# Substitutions at the interface of an antibody Fv and an actinomycete DNA-binding protein

Target, a DNA-binding protein from Actinomycetes (possibly a single domain): MPEQEVATEPVLYRVKDAMAVLRMSKTVIYELIRAGRLRTVKEGRTRFVPASAIAEYVALLEREAGGRK

Starting Fv: VH: QVQLQQSGPELVRPGVSVKISCKGSGYTFTDHDMHWVKQSHAESLEWIGVIDPSDGFINYNQKFKDKATMTVDISSSTAYLELARLTSEDSAIYYCARIDEPSIGLAYWGQGTLVTVSS VL: DIVMTQTPKFLLVSAGDKVTITCKASQSVFDNLTWYQQKPGQSPKLLIYYASRRQTGVPDRFTGSGYGTDFTFTISTVQAEDLAVYFCQQIQSDPWTFGGGTKVEIK

Backbone model:
């Protein structure tokens, strides 16, 4: 096991950490989850936002921004 | 019917602390976040922060982090805002407010608590 | 912090006039933009959420539009009871921030 860990992005974010990564309020994140625009997973009682869900959400926004034009 | 009832006006001297209450009724207190907003004058609204009664999550506007302390008492369905070491700049109306979930905007507001810091 | 620049600061209008208020965000807030009305001596009242959706019970003379950084709030035919200060607010990111307000007075 290497003694030095590579500084990498987490693969799962707690909602409060996703707030910082996405630069979003808690209210917006929970509305996105409710509306099915941001995917989450639960382990036990804790809700997580996978890094892949963030990527999917960004791709969704890019498609919507393209459609505006 | 959702209601947010705040404590009455405060006239205080500089340097003391004040604790404002906001009692929520007509809904399950732990199901909704509570927000606090400062109004220094008719055209100045500032968000102080948010507290989640269900798990104690708090996020402060950094401007207020050393001034304001938000707490809740679940047994009385009451949120509190404590303001420390008051100065004249803290004179304002302070509101508690709650989101109406479909709108995600602040749909329910307390009546406001006037804090006046005398010189 | 996202700065919300709201214009104009003041409007003096006649009943029946169209009122237009704008807010510009210093960075994209998408459609996470709300509008409030505050009548003298009252708490703010939510009128518009998601930039363009009317809160229940709000008359249809109040409308909002915009996405990203540029937002517009309109009262199509202003009435005497619309005398108030109007605020925009972004809820995209913490801290939530308000525009500087627009005072609307009726002649």

The site centres on the target's Arg23–Ser25 loop and the following helix, which carries Lys26, Thr27, Val28 and Glu31. Lys16, Met19, Leu61 and Arg68 extend it. Binder residues are labelled VH or VL, and unlabelled residues belong to the target. Numbering is sequential along each chain.

All structures and outcomes come from comparing computed models, and none is measured. Each design modifies the reference, meaning the best design so far, initially the starting Fv.

## CDR-L2, CDR-H2 and CDR-L3

VL Y50R is predicted to make a far better binder than the reference. In CDR-L2, VL Tyr50 lies against Glu31 and hydrogen bonds to it, whereas the arginine forms a salt bridge. A positive charge probably suits this acidic side chain better than a neutral hydroxyl does. This design becomes the reference.

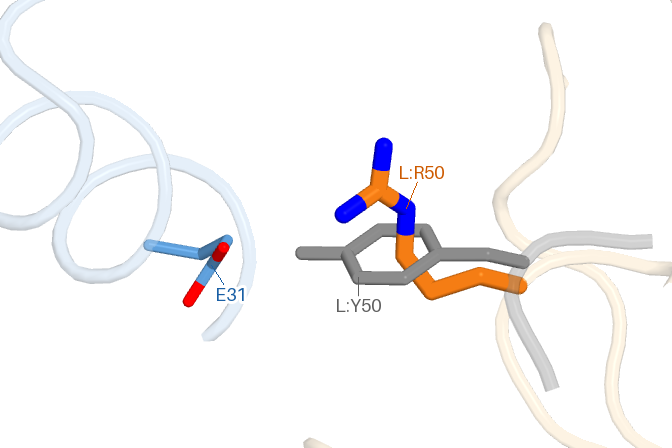
VL Y50R beside target Glu31, with the old side chain in gray, the new one in orange and target residues in blue. In every panel, a dashed line is a polar contact in that particular model; the discussion ignores those that don't recur across predictions.

With VH F57A and VL S93Y, affinity is estimated to be far lower than that of the reference. Beforehand, VH Phe57 in CDR-H2 rests on Lys16, Met19 and Lys26, and VL Ser93 in CDR-L3 grazes the Arg23–Ser25 loop. The variant cannot be placed reliably on the target, so lost packing cannot be distinguished from crowding at the loop. Neither substitution is kept.

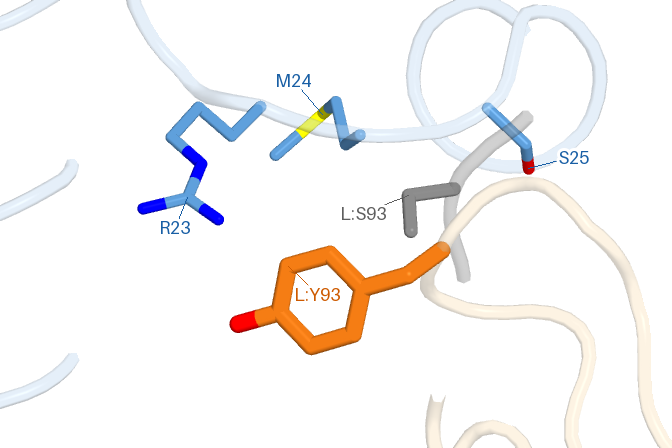
VL S93Y with target Arg23, Met24 and Ser25.

The form carrying VL R50N and VL S93K is modelled to grip the target much less tightly. The short, neutral asparagine gives up the Glu31 salt bridge and finds no lasting partner, while the lysine only skims the loop, as serine does. The missing bridge is a plausible cause, although a positive charge near Arg23 may contribute. The reference stands.

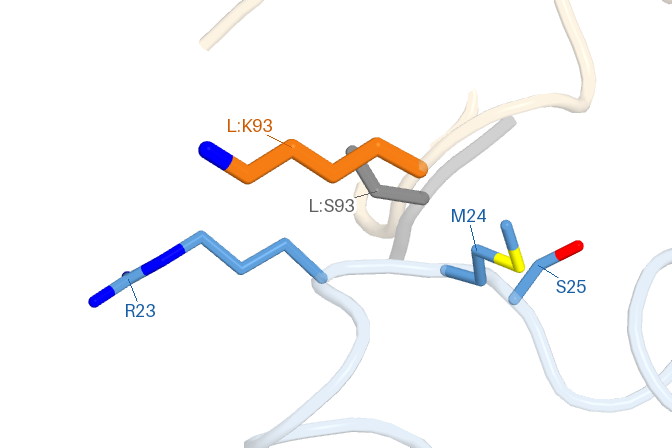
VL S93K with target Arg23, Met24 and Ser25.

## CDR-L1 and CDR-L3 at Val28 and the target loop

Placed in the reference, VL N32Y and VL S93D shift predicted binding favorably. In CDR-L1, VL Tyr32 lies against Val28, as the asparagine does, but offers a broader surface. VL Asp93 turns a marginal contact into packing and a salt bridge with Arg23, and VL Gln92 gains a hydrogen bond to the Arg23 backbone. Either substitution could account for the gain, and both carry forward.

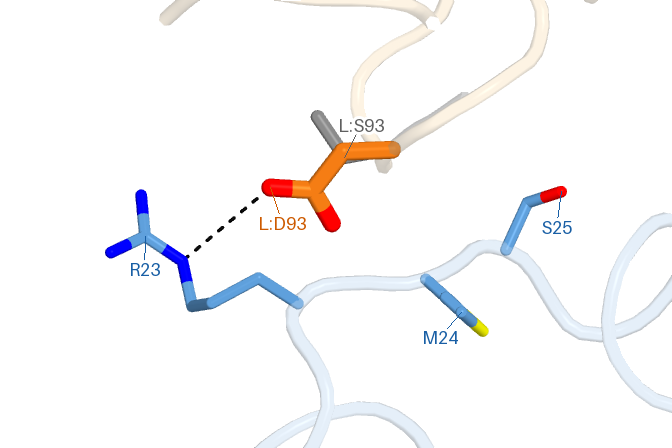
VL S93D with target Arg23, Met24 and Ser25.

VL Y32A with VL D93S is flagged for a large predicted loss of affinity. The alanine hardly reaches Val28, and the serine replaces the Arg23 salt bridge with a hydrogen bond to that residue's backbone. VL Gln92 loses its own bond there, and VL Arg50 comes close to the like-charged Arg34. The cost may be spread across these changes, and the pair is discarded.

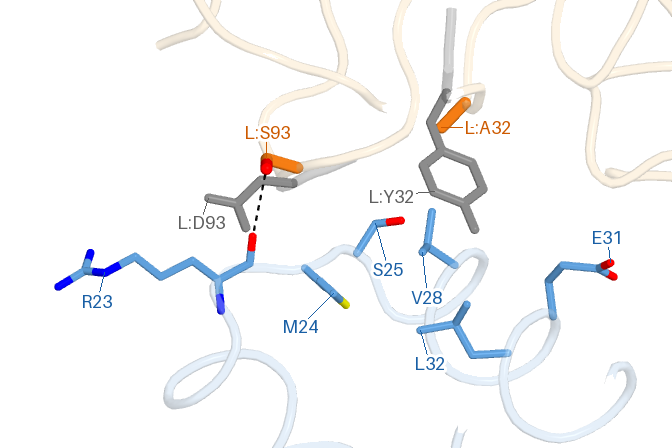
VL D93S and VL Y32A with the target's Arg23–Ser25 loop, Val28, Glu31 and Leu32.

For VL Y32N with VL Q92H, computed affinity falls sharply. The substitutions replace the ring on Val28 and the glutamine that hydrogen bonds to the backbones of Arg23 and Ser25. No dependable binding arrangement emerges, so the new contacts are unknown. Asparagine is compatible with a defined complex in earlier designs, which suggests that the histidine or the changed context also matters. The reference is unchanged.

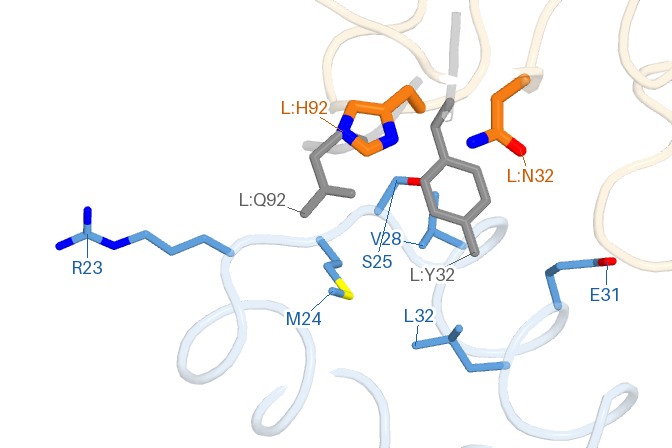
VL Q92H and VL Y32N with the target's Arg23–Ser25 loop, Val28, Glu31 and Leu32.

VL Y32S alone is predicted to make a far poorer binder than the reference. Its placement on the target is uncertain, but the single substitution isolates the value of VL Tyr32 in this background. Serine, alanine and asparagine are all smaller than tyrosine, so fuller coverage of Val28 is a reasonable explanation. The tyrosine stays.

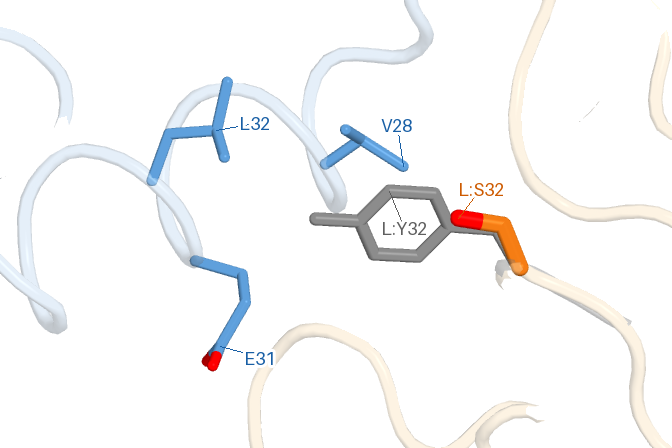
VL Y32S, superimposed on the reference pose, with target Val28, Glu31 and Leu32.

## CDR-H3 and CDR-L3

The VH L106F variant's affinity is estimated to be far below that of the reference. Neither leucine nor phenylalanine at this CDR-H3 position holds a contact with the target, so the contacts do not explain the result. The larger ring might disturb packing within the Fv. Leucine is retained.

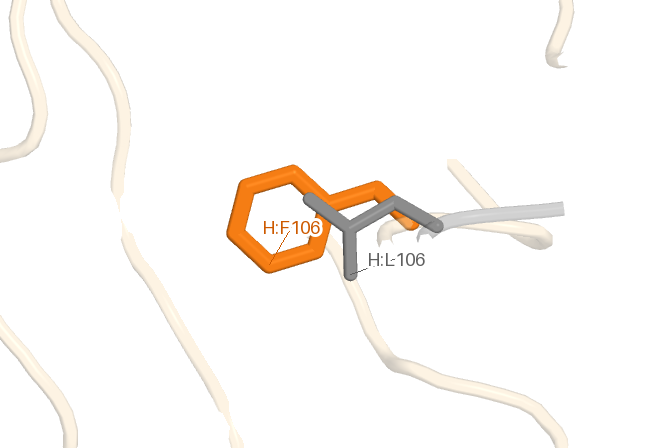
VH L106F, with no target residue near enough to be drawn.

The VL Q92K form is expected to grip the target more tightly. Like glutamine, the lysine hydrogen bonds to the Arg23 backbone and pairs its main chain with that of Ser25. The new contacts arise nearby, where VL Phe30 meets Met24 and VL Trp96 forms a hydrogen bond to Ser25. The benefit may therefore come from better seating of the loop against VL. This design becomes the reference.

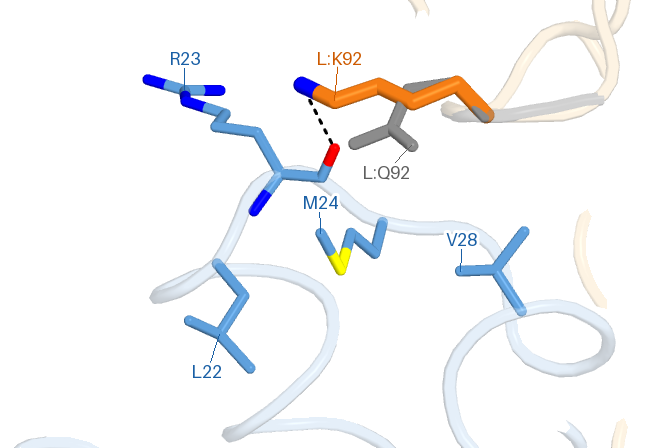
VL Q92K with target Leu22, Arg23, Met24 and Val28.

## The VH face around Lys26 and Thr27

Introducing VH F57Y leaves predicted binding about where it is. Phenylalanine contacts Lys16, Met19 and Lys26, whereas tyrosine keeps only Lys26. The other two contacts appear to add little, and the reference keeps phenylalanine.

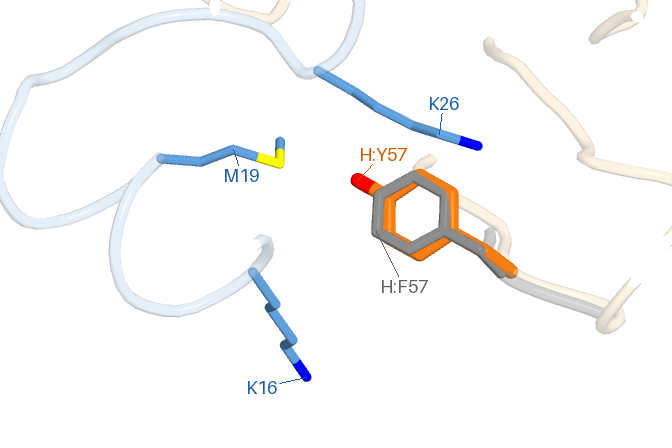
VH F57Y with target Lys16, Met19 and Lys26.

VH I99V with VL D93P is flagged for a predicted loss of affinity. The valine in CDR-H3 settles against Thr27, which isoleucine only brushes in the reference, but the proline trades the aspartate's packing on Arg23 for glancing contact with the loop. VL Lys92 gains a main-chain hydrogen bond to Ser25, and VH Phe57 loses Lys16. Weaker contact with Arg23 or proline's backbone constraint may outweigh the gains, though neither substitution is tested alone. Both are dropped.

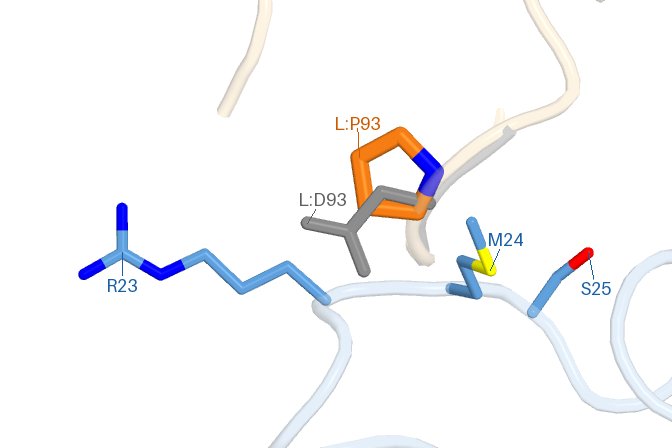
VL D93P with target Arg23, Met24 and Ser25.

For VH I104M, computed affinity stays roughly level. Methionine lies against Thr27 and Glu31 just as isoleucine does, suggesting that this CDR-H3 position accepts nonpolar side chains of similar size but different shape. The reference keeps isoleucine.

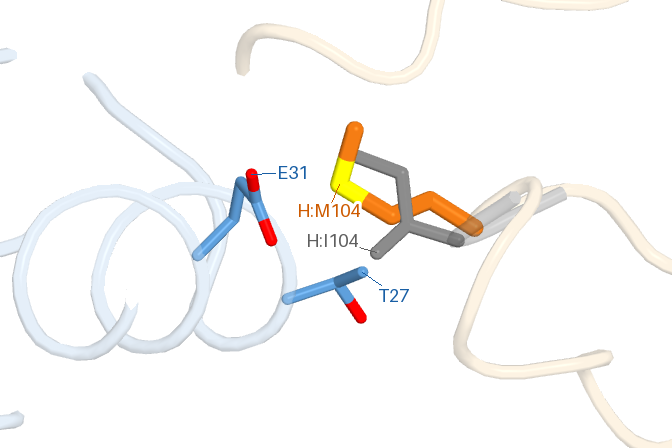
VH I104M with target Thr27 and Glu31.

VH F57I is predicted to give a binder on par with the reference. The isoleucine maintains none of the ring's contacts with Lys16, Met19 and Lys26, and VL Trp96 loses its hydrogen bond to Ser25. These contacts seem dispensable here, which cautions against blaming the earlier VH F57A and VL S93Y result on the alanine alone. The substitution is not adopted.

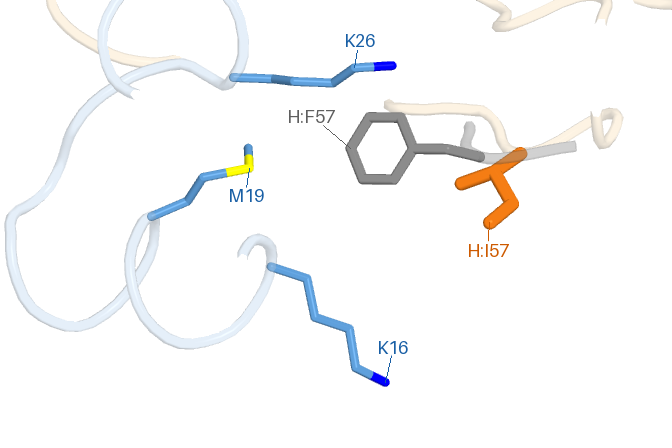
VH F57I with target Lys16, Met19 and Lys26.

With VH D33Y and VH G105A, affinity is estimated to be much lower than that of the reference. VH Asp33 in CDR-H1 forms a salt bridge with Lys26, whereas the tyrosine meets Tyr30, Glu31 and Arg34 in a different binding orientation. VH position 105 has no consistent target contact with either residue. Losing the charge pair plausibly unseats the Fv, although the alanine could also reshape CDR-H3. The reference stands.

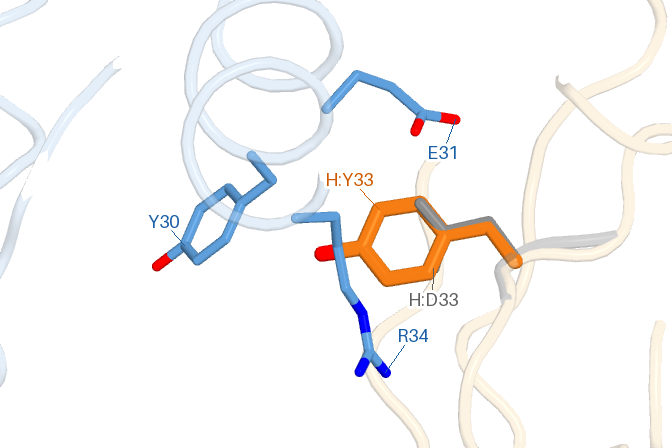
VH D33Y, with the reference binder superimposed on the new pose, beside target Tyr30, Glu31 and Arg34.

The VH D33G form is modelled to hold the target far less tightly. Glycine removes the carboxylate that pairs with Lys26, and the variant has no trustworthy placement. Both replacements of VH Asp33 are consistent with an anchoring role for this salt bridge, though glycine may also loosen CDR-H1. The aspartate is retained.

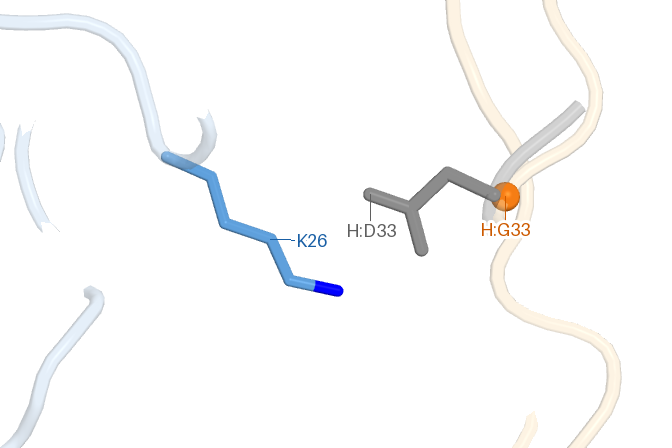
VH D33G, superimposed on the reference pose, with target Lys26.

## The complete interface

The best design carries VL N32Y, Y50R, Q92K and S93D with an unchanged VH. It is predicted to bind far better than the starting Fv, and its interface is modelled with confidence.

Final Fv: VH: QVQLQQSGPELVRPGVSVKISCKGSGYTFTDHDMHWVKQSHAESLEWIGVIDPSDGFINYNQKFKDKATMTVDISSSTAYLELARLTSEDSAIYYCARIDEPSIGLAYWGQGTLVTVSS VL: DIVMTQTPKFLLVSAGDKVTITCKASQSVFDYLTWYQQKPGQSPKLLIYRASRRQTGVPDRFTGSGYGTDFTFTISTVQAEDLAVYFCQQIKDDPWTFGGGTKVEIK

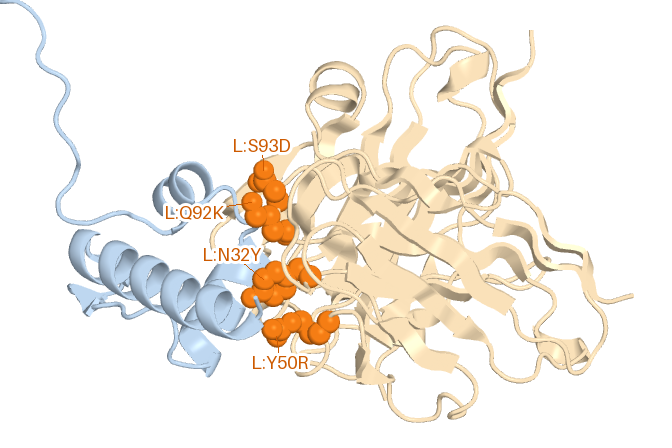
The final complex, with the target in pale blue, the binder in pale orange and side chains that differ from the start as orange spheres.

The predictions favor opposite charges facing the target helix: VH Asp33, alongside the untested VH Asp52, at Lys26, and VL Arg50 at Glu31. They also favor a large side chain, here VL Tyr32, over Val28. Along the Arg23–Ser25 loop, they prefer VL Lys92, which preserves the hydrogen bonds to the target backbone, and VL Asp93 beside Arg23, although the aspartate's contribution is never isolated. VL Ile91, Asp94 and Trp96 complete the contacts with Ser25 but are not varied.

There is more latitude at VH position 57, which accepts phenylalanine, tyrosine or isoleucine, and at VH position 104, which accepts isoleucine or methionine. The predictions argue against removing the charge partners of Lys26 or Glu31, shrinking VL Tyr32, or replacing VH Leu106 with phenylalanine, even though that position makes no stable contact with the target.